The binder covered a surface made mostly of loops on its target, a RidA family protein from Pseudomonadota. Prolines, glycines, a leucine and a tyrosine lay there alongside charged side chains, facing the first and third helices of the 63-residue minibinder.

Target sequence: MSDIQYVETSPRYSKAVIHGDTVYLAGQVADDPGGTVQDQMRQILAQIDALLARCGTDKSRLLSAMVLLKDMRDLEAINPLWDAWVVPGRAPTRTPSEARLALPGYLVEVQVTAAR

Starting binder sequence: VSRERIDRVKRVIGYSLEYVEDPGDRAGLKEALRVINGANEAEMREIEAFVKVLWKRVQDKHQ

The two are predicted to dock like this:
Amino acid sequence: MSDIQYVETSPRYSKAVIHGDTVYLAGQVADDPGGTVQDQMRQILAQIDALLARCGTDKSRLLSAMVLLKDMRDLEAINPLWDAWVVPGRAPTRTPSEARLALPGYLVEVQVTAAR
Amino acid sequence: VSRERIDRVKRVIGYSLEYVEDPGDRAGLKEALRVINGANEAEMREIEAFVKVLWKRVQDKHQ
């Protein structure tokens, strides 16, 4: 029997996939993109917390993170939010990069994996 | 209703008008844009709820 579990699945993608002891989240973007990059990041971090909890884990067990920015100059604006959010001594690997995001208004997107 | 909250919603209305095709929905977005500067709290909440629904549809269709 396959040990792959799919969480909040639509025809195009799942918000999370669990394979064995590893959880993979879809890239998260803000539900309301009308604010600043900090406002969007706050929404994203809360969305990650909620989705990890749905998968039976939490941010203390993060493995990797990709932080995609429309404008790399915004990294310094979001780093304080990230630093306050991660568990001391348990920060995941992190790759910040510049990318054209899927819709206008998205300033930041975060994709993480975690252990369960 | 603060200027910041109004400006945030105006930006999302703008994003939505780039993708929403239904004439009634477009008319609703344009009307929201015309009246939002003078909206009271109740009217602002109604505008926000409407815009949130339409933006969610855009996200679902294009993501």

Every structure and every effect on binding described here came from computation, not experiment.

## Candidate 1

Lys61→Arg changed a residue in the binder's third helix whose hydrogen bond to target Arg12 ran through the backbone. Predicted binding held about level, and the starting design was retained. Arg61 made the same bond, probably because a backbone contact depends little on the side chain.

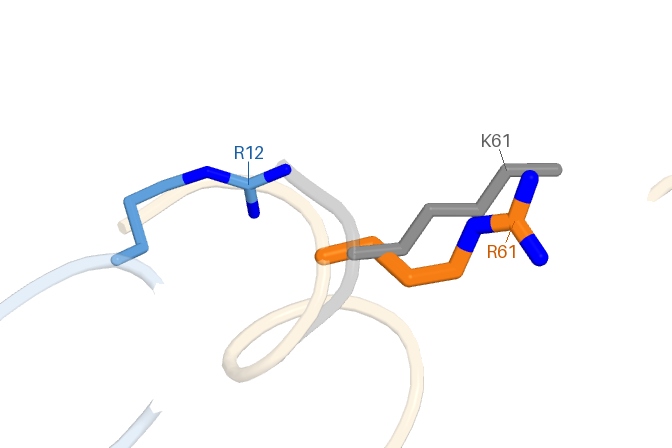
Lys61→Arg beside target Arg12, with the old side chain gray, the new one orange and the target residue blue. Dashes in these pictures mark polar contacts in a single prediction; a bond that most other predictions lack is treated as absent in the text.

## Candidate 2

Arg11→Thr, Val12→Leu and Tyr19→Trp altered the first helix. Arg11 had hydrogen-bonded to the backbone of target Gly34, Val12 had rested on target Pro33, and Tyr19 on target Leu103 and Pro104. In modelled binding, this variant fell far short of the starting design. It could not be placed reliably, leaving no contacts to explain the loss.

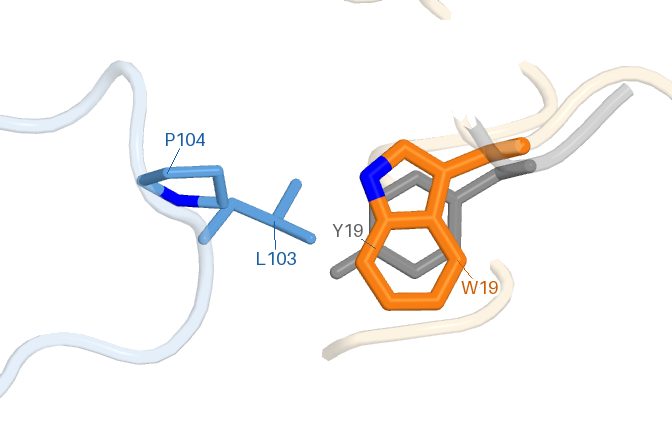
Tyr19→Trp with target Leu103 and Pro104.

## Candidate 3

Tyr15→Leu and Trp55→His accompanied Lys61→Arg. Tyr15 had covered target Pro33, Pro104 and Gly105, while Trp55 had lain against target Pro33, Leu103 and Tyr106. Predicted affinity was severely compromised, and no dependable complex emerged. Since Lys61→Arg alone had been neutral, shrinking the aromatic side chains was the likelier cause.

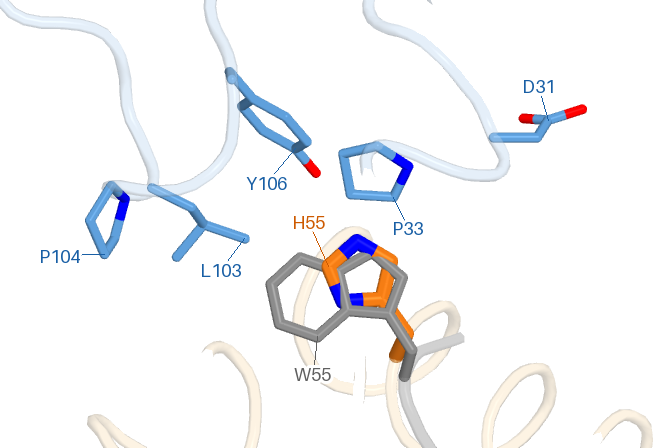
Trp55→His with target Pro33, Leu103 and Tyr106.

## Candidate 4

Arg11→Ile, Val12→Tyr and Tyr15→Leu replaced residues that together met target Pro33, Gly34, Pro104 and Gly105. Computed binding worsened sharply, and the binder's position became uncertain. Isoleucine has no side-chain hydrogen-bond donor, and Tyr12 may have crowded target Pro33, but neither effect was isolated.

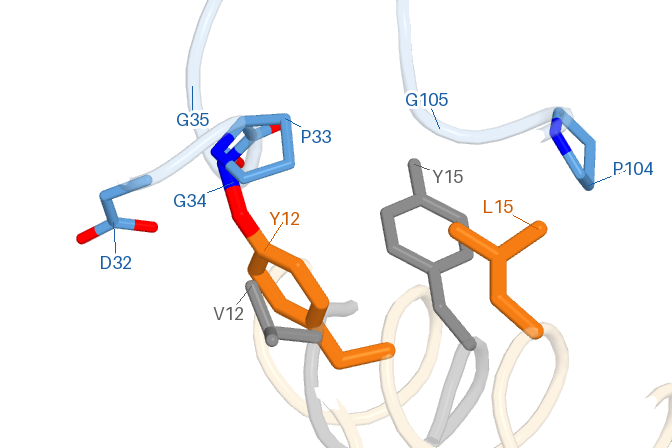
Val12→Tyr and Tyr15→Leu with target Pro33, Gly34, Pro104 and Gly105.

## Candidate 5

Tyr15→Asp came with Lys61→Tyr and Gln63→Ala. Tyr15 had spanned the target's prolines, Lys61 had bonded to target Arg12, and Gln63 had only grazed target Arg12, Val29 and Tyr106. The variant was predicted to bind far less well than the starting design. Its placement was unresolved, though putting a charge against nonpolar proline rings was one plausible cost.

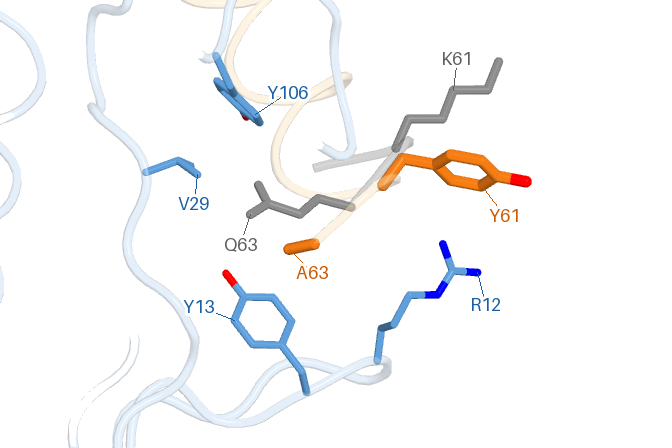
Gln63→Ala and Lys61→Tyr with target Arg12, Tyr13, Val29 and Tyr106.

## Candidate 6

Trp55→Tyr alone exchanged the ring that lay against target Pro33, Leu103 and Tyr106. Expected affinity dropped steeply, with no trustworthy bound arrangement. An aromatic ring was apparently not enough: this site seemed to need the breadth or shape of tryptophan's fused rings.

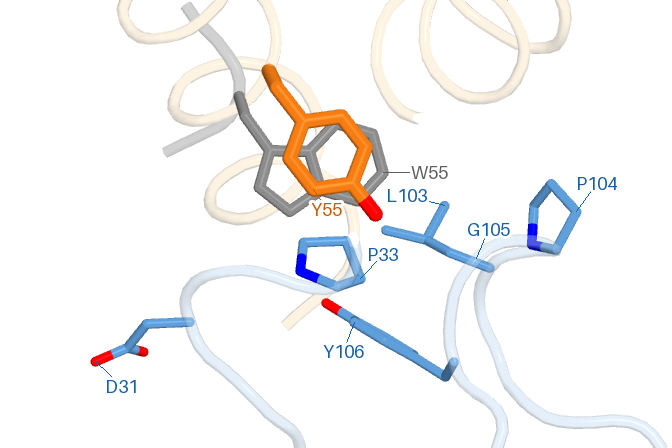
Trp55→Tyr with target Pro33, Leu103 and Tyr106.

## Candidate 7

Val12→Phe, Tyr15→Thr and Trp55→Lys changed the side chains surrounding target Pro33. Predicted binding became much worse, and the model settled on no convincing position. Threonine and lysine lack flat faces to set against a proline, which may have contributed.

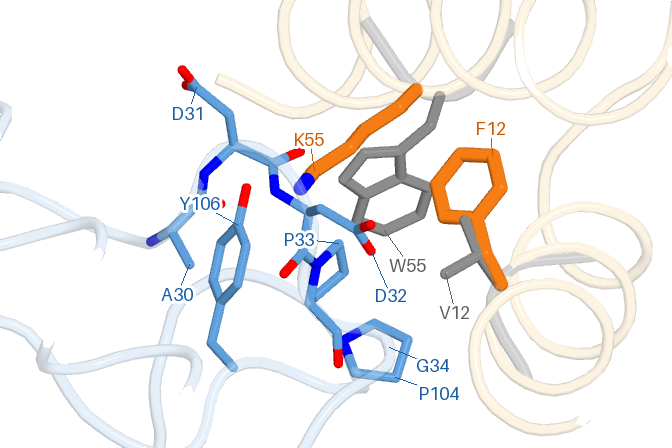
Trp55→Lys and Val12→Phe, laid onto the earlier design's pose, with target Pro33, Pro104 and Tyr106.

## Candidate 8

Arg8→Glu, Arg11→Gln and Tyr15→Phe were made together. Arg8 had formed a salt bridge with target Asp39 and lain along target Gly34 and Gly35, near Arg11's backbone bond and Tyr15's proline contacts. Modelled binding trailed the starting design by a wide margin. No reliable contacts could be read, but Glu8 might have been repelled by target Asp39.

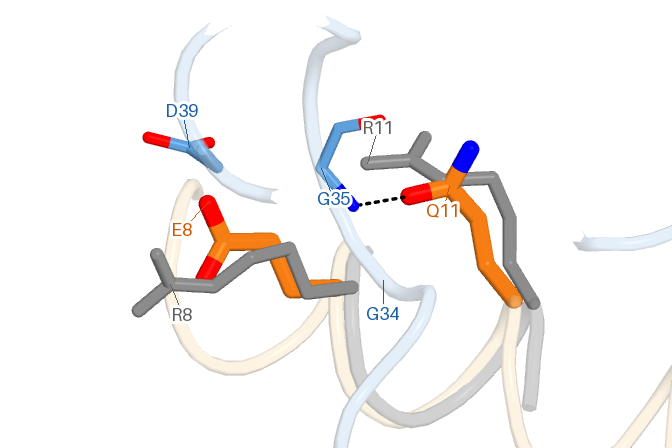
Arg8→Glu and Arg11→Gln with target Gly34, Gly35 and Asp39.

## Candidate 9

Tyr15→Trp, Lys30→Glu and Gln59→Tyr involved all three helices. Tyr15 had covered the target's prolines, Lys30 had made no lasting contact, and Gln59 had hydrogen-bonded to target Tyr106 and the backbone of target Ala30. Predicted binding improved, making this the best design so far, with all three substitutions carried forward.

Trp15 kept the old contacts and added target Gly34, while Glu30 stayed out of the interface. Tyr59 traded hydrogen bonds for packing against target Val29, Leu103 and Tyr106. Elsewhere, Trp55 gained a hydrogen bond to target Tyr106, and Gln63 settled against target Tyr13. Broader nonpolar coverage probably helped, although no single substitution could be credited.

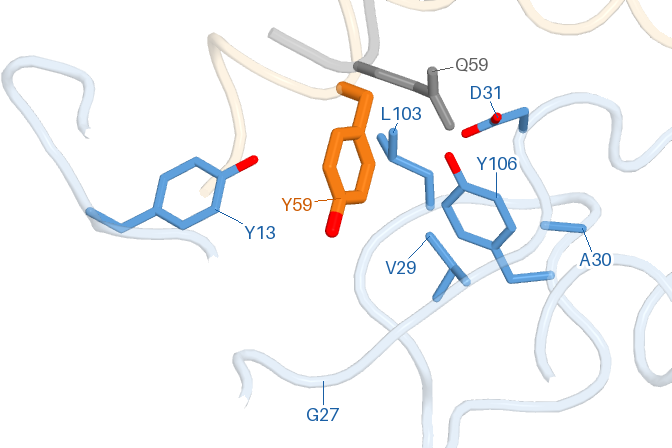
Gln59→Tyr with target Val29, Ala30, Leu103 and Tyr106.

## Candidate 10

Val12→His and Trp15→Gln were combined with Lys61→Arg. Val12 and Trp15 had shared target Pro33, and Lys61 had kept its bond to target Arg12. This variant greatly underperformed candidate 9 in computed binding. Its bound position was unclear; polar side chains were presumably poor partners for the proline surface.

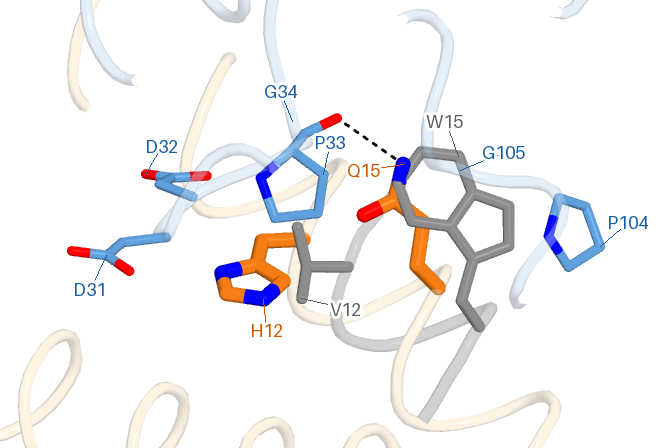
Trp15→Gln and Val12→His with target Pro33, Gly34, Pro104 and Gly105.

## Candidate 11

His62→Ser shortened a side chain that leaned on target Leu103 near the end of the third helix. Predicted affinity improved, and Ser62 joined the best design so far. Serine still touched the same leucine, so the contacts did not explain the gain, though a smaller residue may have fitted more easily.

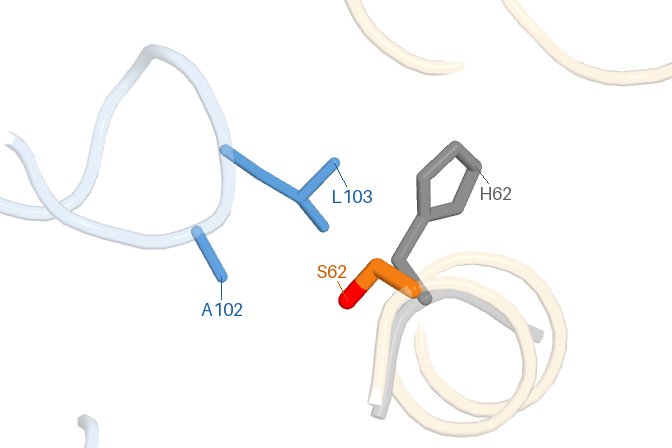
His62→Ser with target Ala102 and Leu103.

## Candidate 12

Val58→Ala, Asp60→Phe and Ser62→Gly all fell in the third helix. Val58 and Ser62 had rested against target Leu103, and Asp60 had brushed target Arg12 and Tyr13. Modelled binding worsened greatly relative to candidate 11, and the complex was poorly defined. Lost packing around the leucine, or glycine's tendency to loosen helices, could have been responsible.

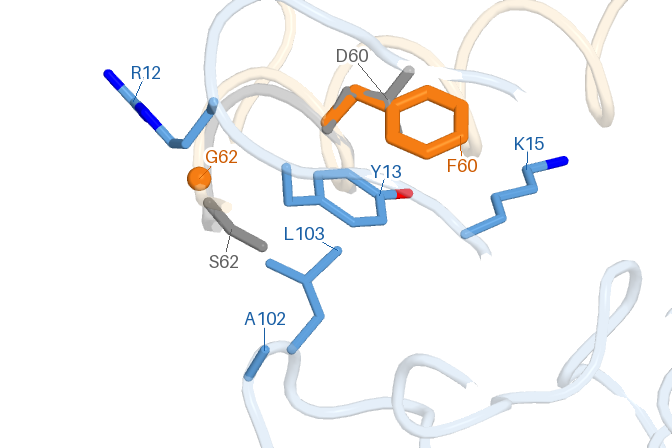
Asp60→Phe and Ser62→Gly with target Arg12, Tyr13, Ala102 and Leu103.

## Candidate 13

Arg3→Gln, Trp15→Phe and Tyr19→Val changed the first helix. Arg3 had lacked a steady partner, Trp15 had covered target Pro33, Gly34, Pro104 and Gly105, and Tyr19 had met target Leu103 and Pro104. The variant outperformed candidate 11 in predicted binding, and all three substitutions were kept.

Gln3 remained uninvolved, Phe15 gave up only target Gly34, and Val19 retained just target Pro104. Binder Glu18 now met that proline too, while Arg8 left target Gly35. The smaller side chains may have let the helix seat better. Phe15 had also appeared in candidate 8, suggesting that the earlier loss arose from its companions or context.

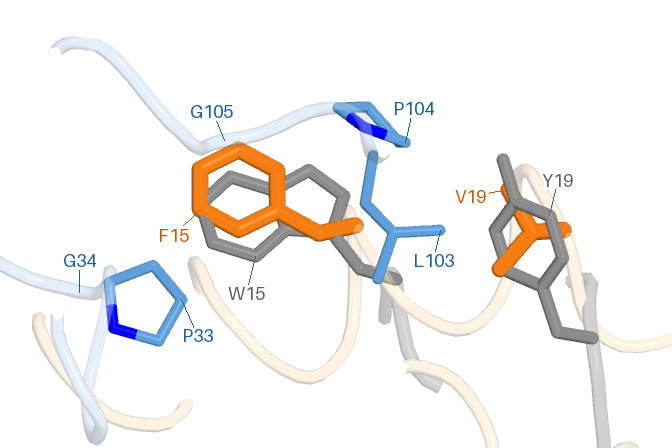
Trp15→Phe and Tyr19→Val with target Pro33, Leu103, Pro104 and Gly105.

## Candidate 14

Val58→Leu lengthened a side chain in contact with target Leu103. Expected affinity rose, and this became the best design so far. Leu58 only skimmed that target residue, so the contacts offered no explanation. Leucine suits helices better than valine does and may have steadied the binder.

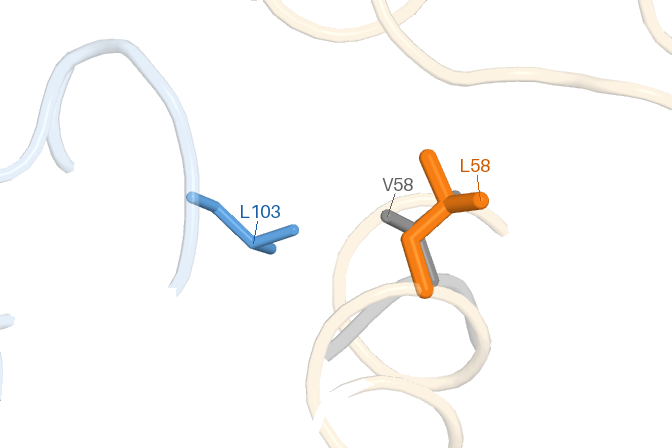
Val58→Leu with target Leu103.

## Candidate 15

Glu18→Asp shortened the acidic side chain lying against target Pro104. Computed binding stayed about the same, so candidate 14 was retained. Asp18 scarcely reached the proline, which suggested that this contact contributed little.

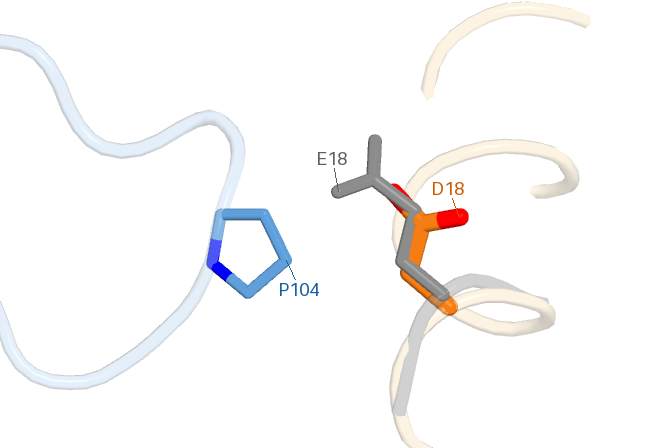
Glu18→Asp with target Pro104.

## Candidate 16

Arg8→Tyr replaced a residue that by now formed salt bridges with target Asp32 and Asp39 and rested on target Gly34. Predicted binding fell below that of candidate 14. Tyr8 hydrogen-bonded to the backbones of target Asp32 and Gly34 and lay against both and Gly35, but the salt bridges disappeared and Phe15 lost target Pro33. The new contacts apparently did not repay those losses.

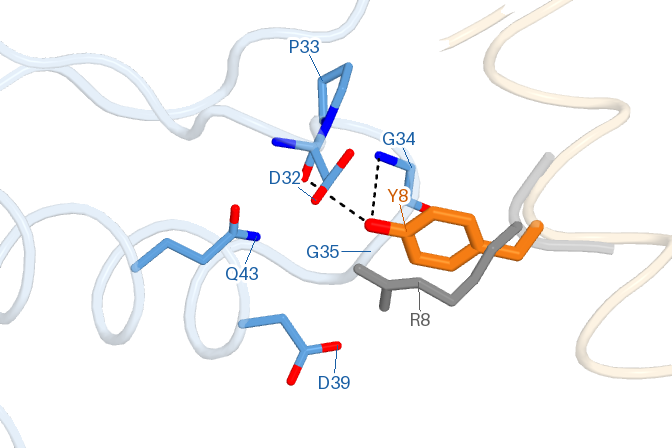
Arg8→Tyr with target Asp32, Gly34, Gly35 and Asp39.

## The resulting design

Candidate 14 was the best overall, with a confidently modelled interface and far better predicted binding than the start. It carried Arg3→Gln, Tyr15→Phe, Tyr19→Val, Lys30→Glu, Val58→Leu, Gln59→Tyr and His62→Ser.

Final binder sequence: VSQERIDRVKRVIGFSLEVVEDPGDRAGLEEALRVINGANEAEMREIEAFVKVLWKRLYDKSQ

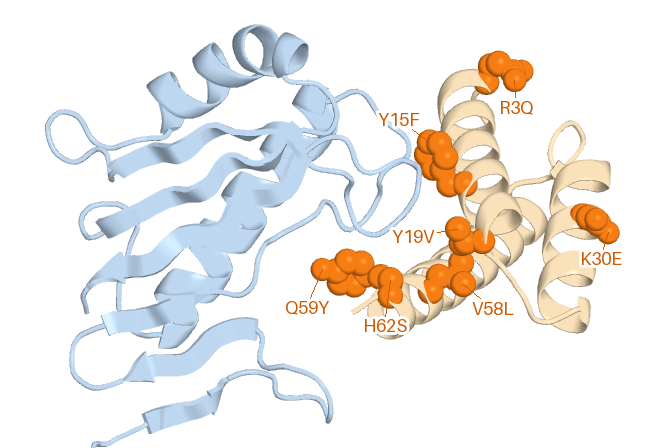
The final complex, with the target pale blue, the binder pale orange and side chains that differ from the start as orange spheres.

The predictions favored an aromatic core in the binder: tryptophan at 55 against target Pro33, Leu103 and Tyr106, a ring at 15 across target Pro33 and Pro104, and tyrosine at 59 against target Val29, Leu103 and Tyr106. Of these, only position 55 was tested alone. Around the core they favored arginine at 8 facing the target's aspartates, leucine at 58 and a small serine at 62. Arg11, bonded to the target's backbone, and compact valines at 12 and 19 belonged to the best design, though their separate contributions remained unknown. Conservative substitutions at 18 and 61 made little difference.

The clearest things to avoid, by these predictions, were replacing Trp55, even with tyrosine, and removing the positive charge at 8. Every combination that put a nonaromatic residue at 15 or a larger one at 12 was also strongly disfavored.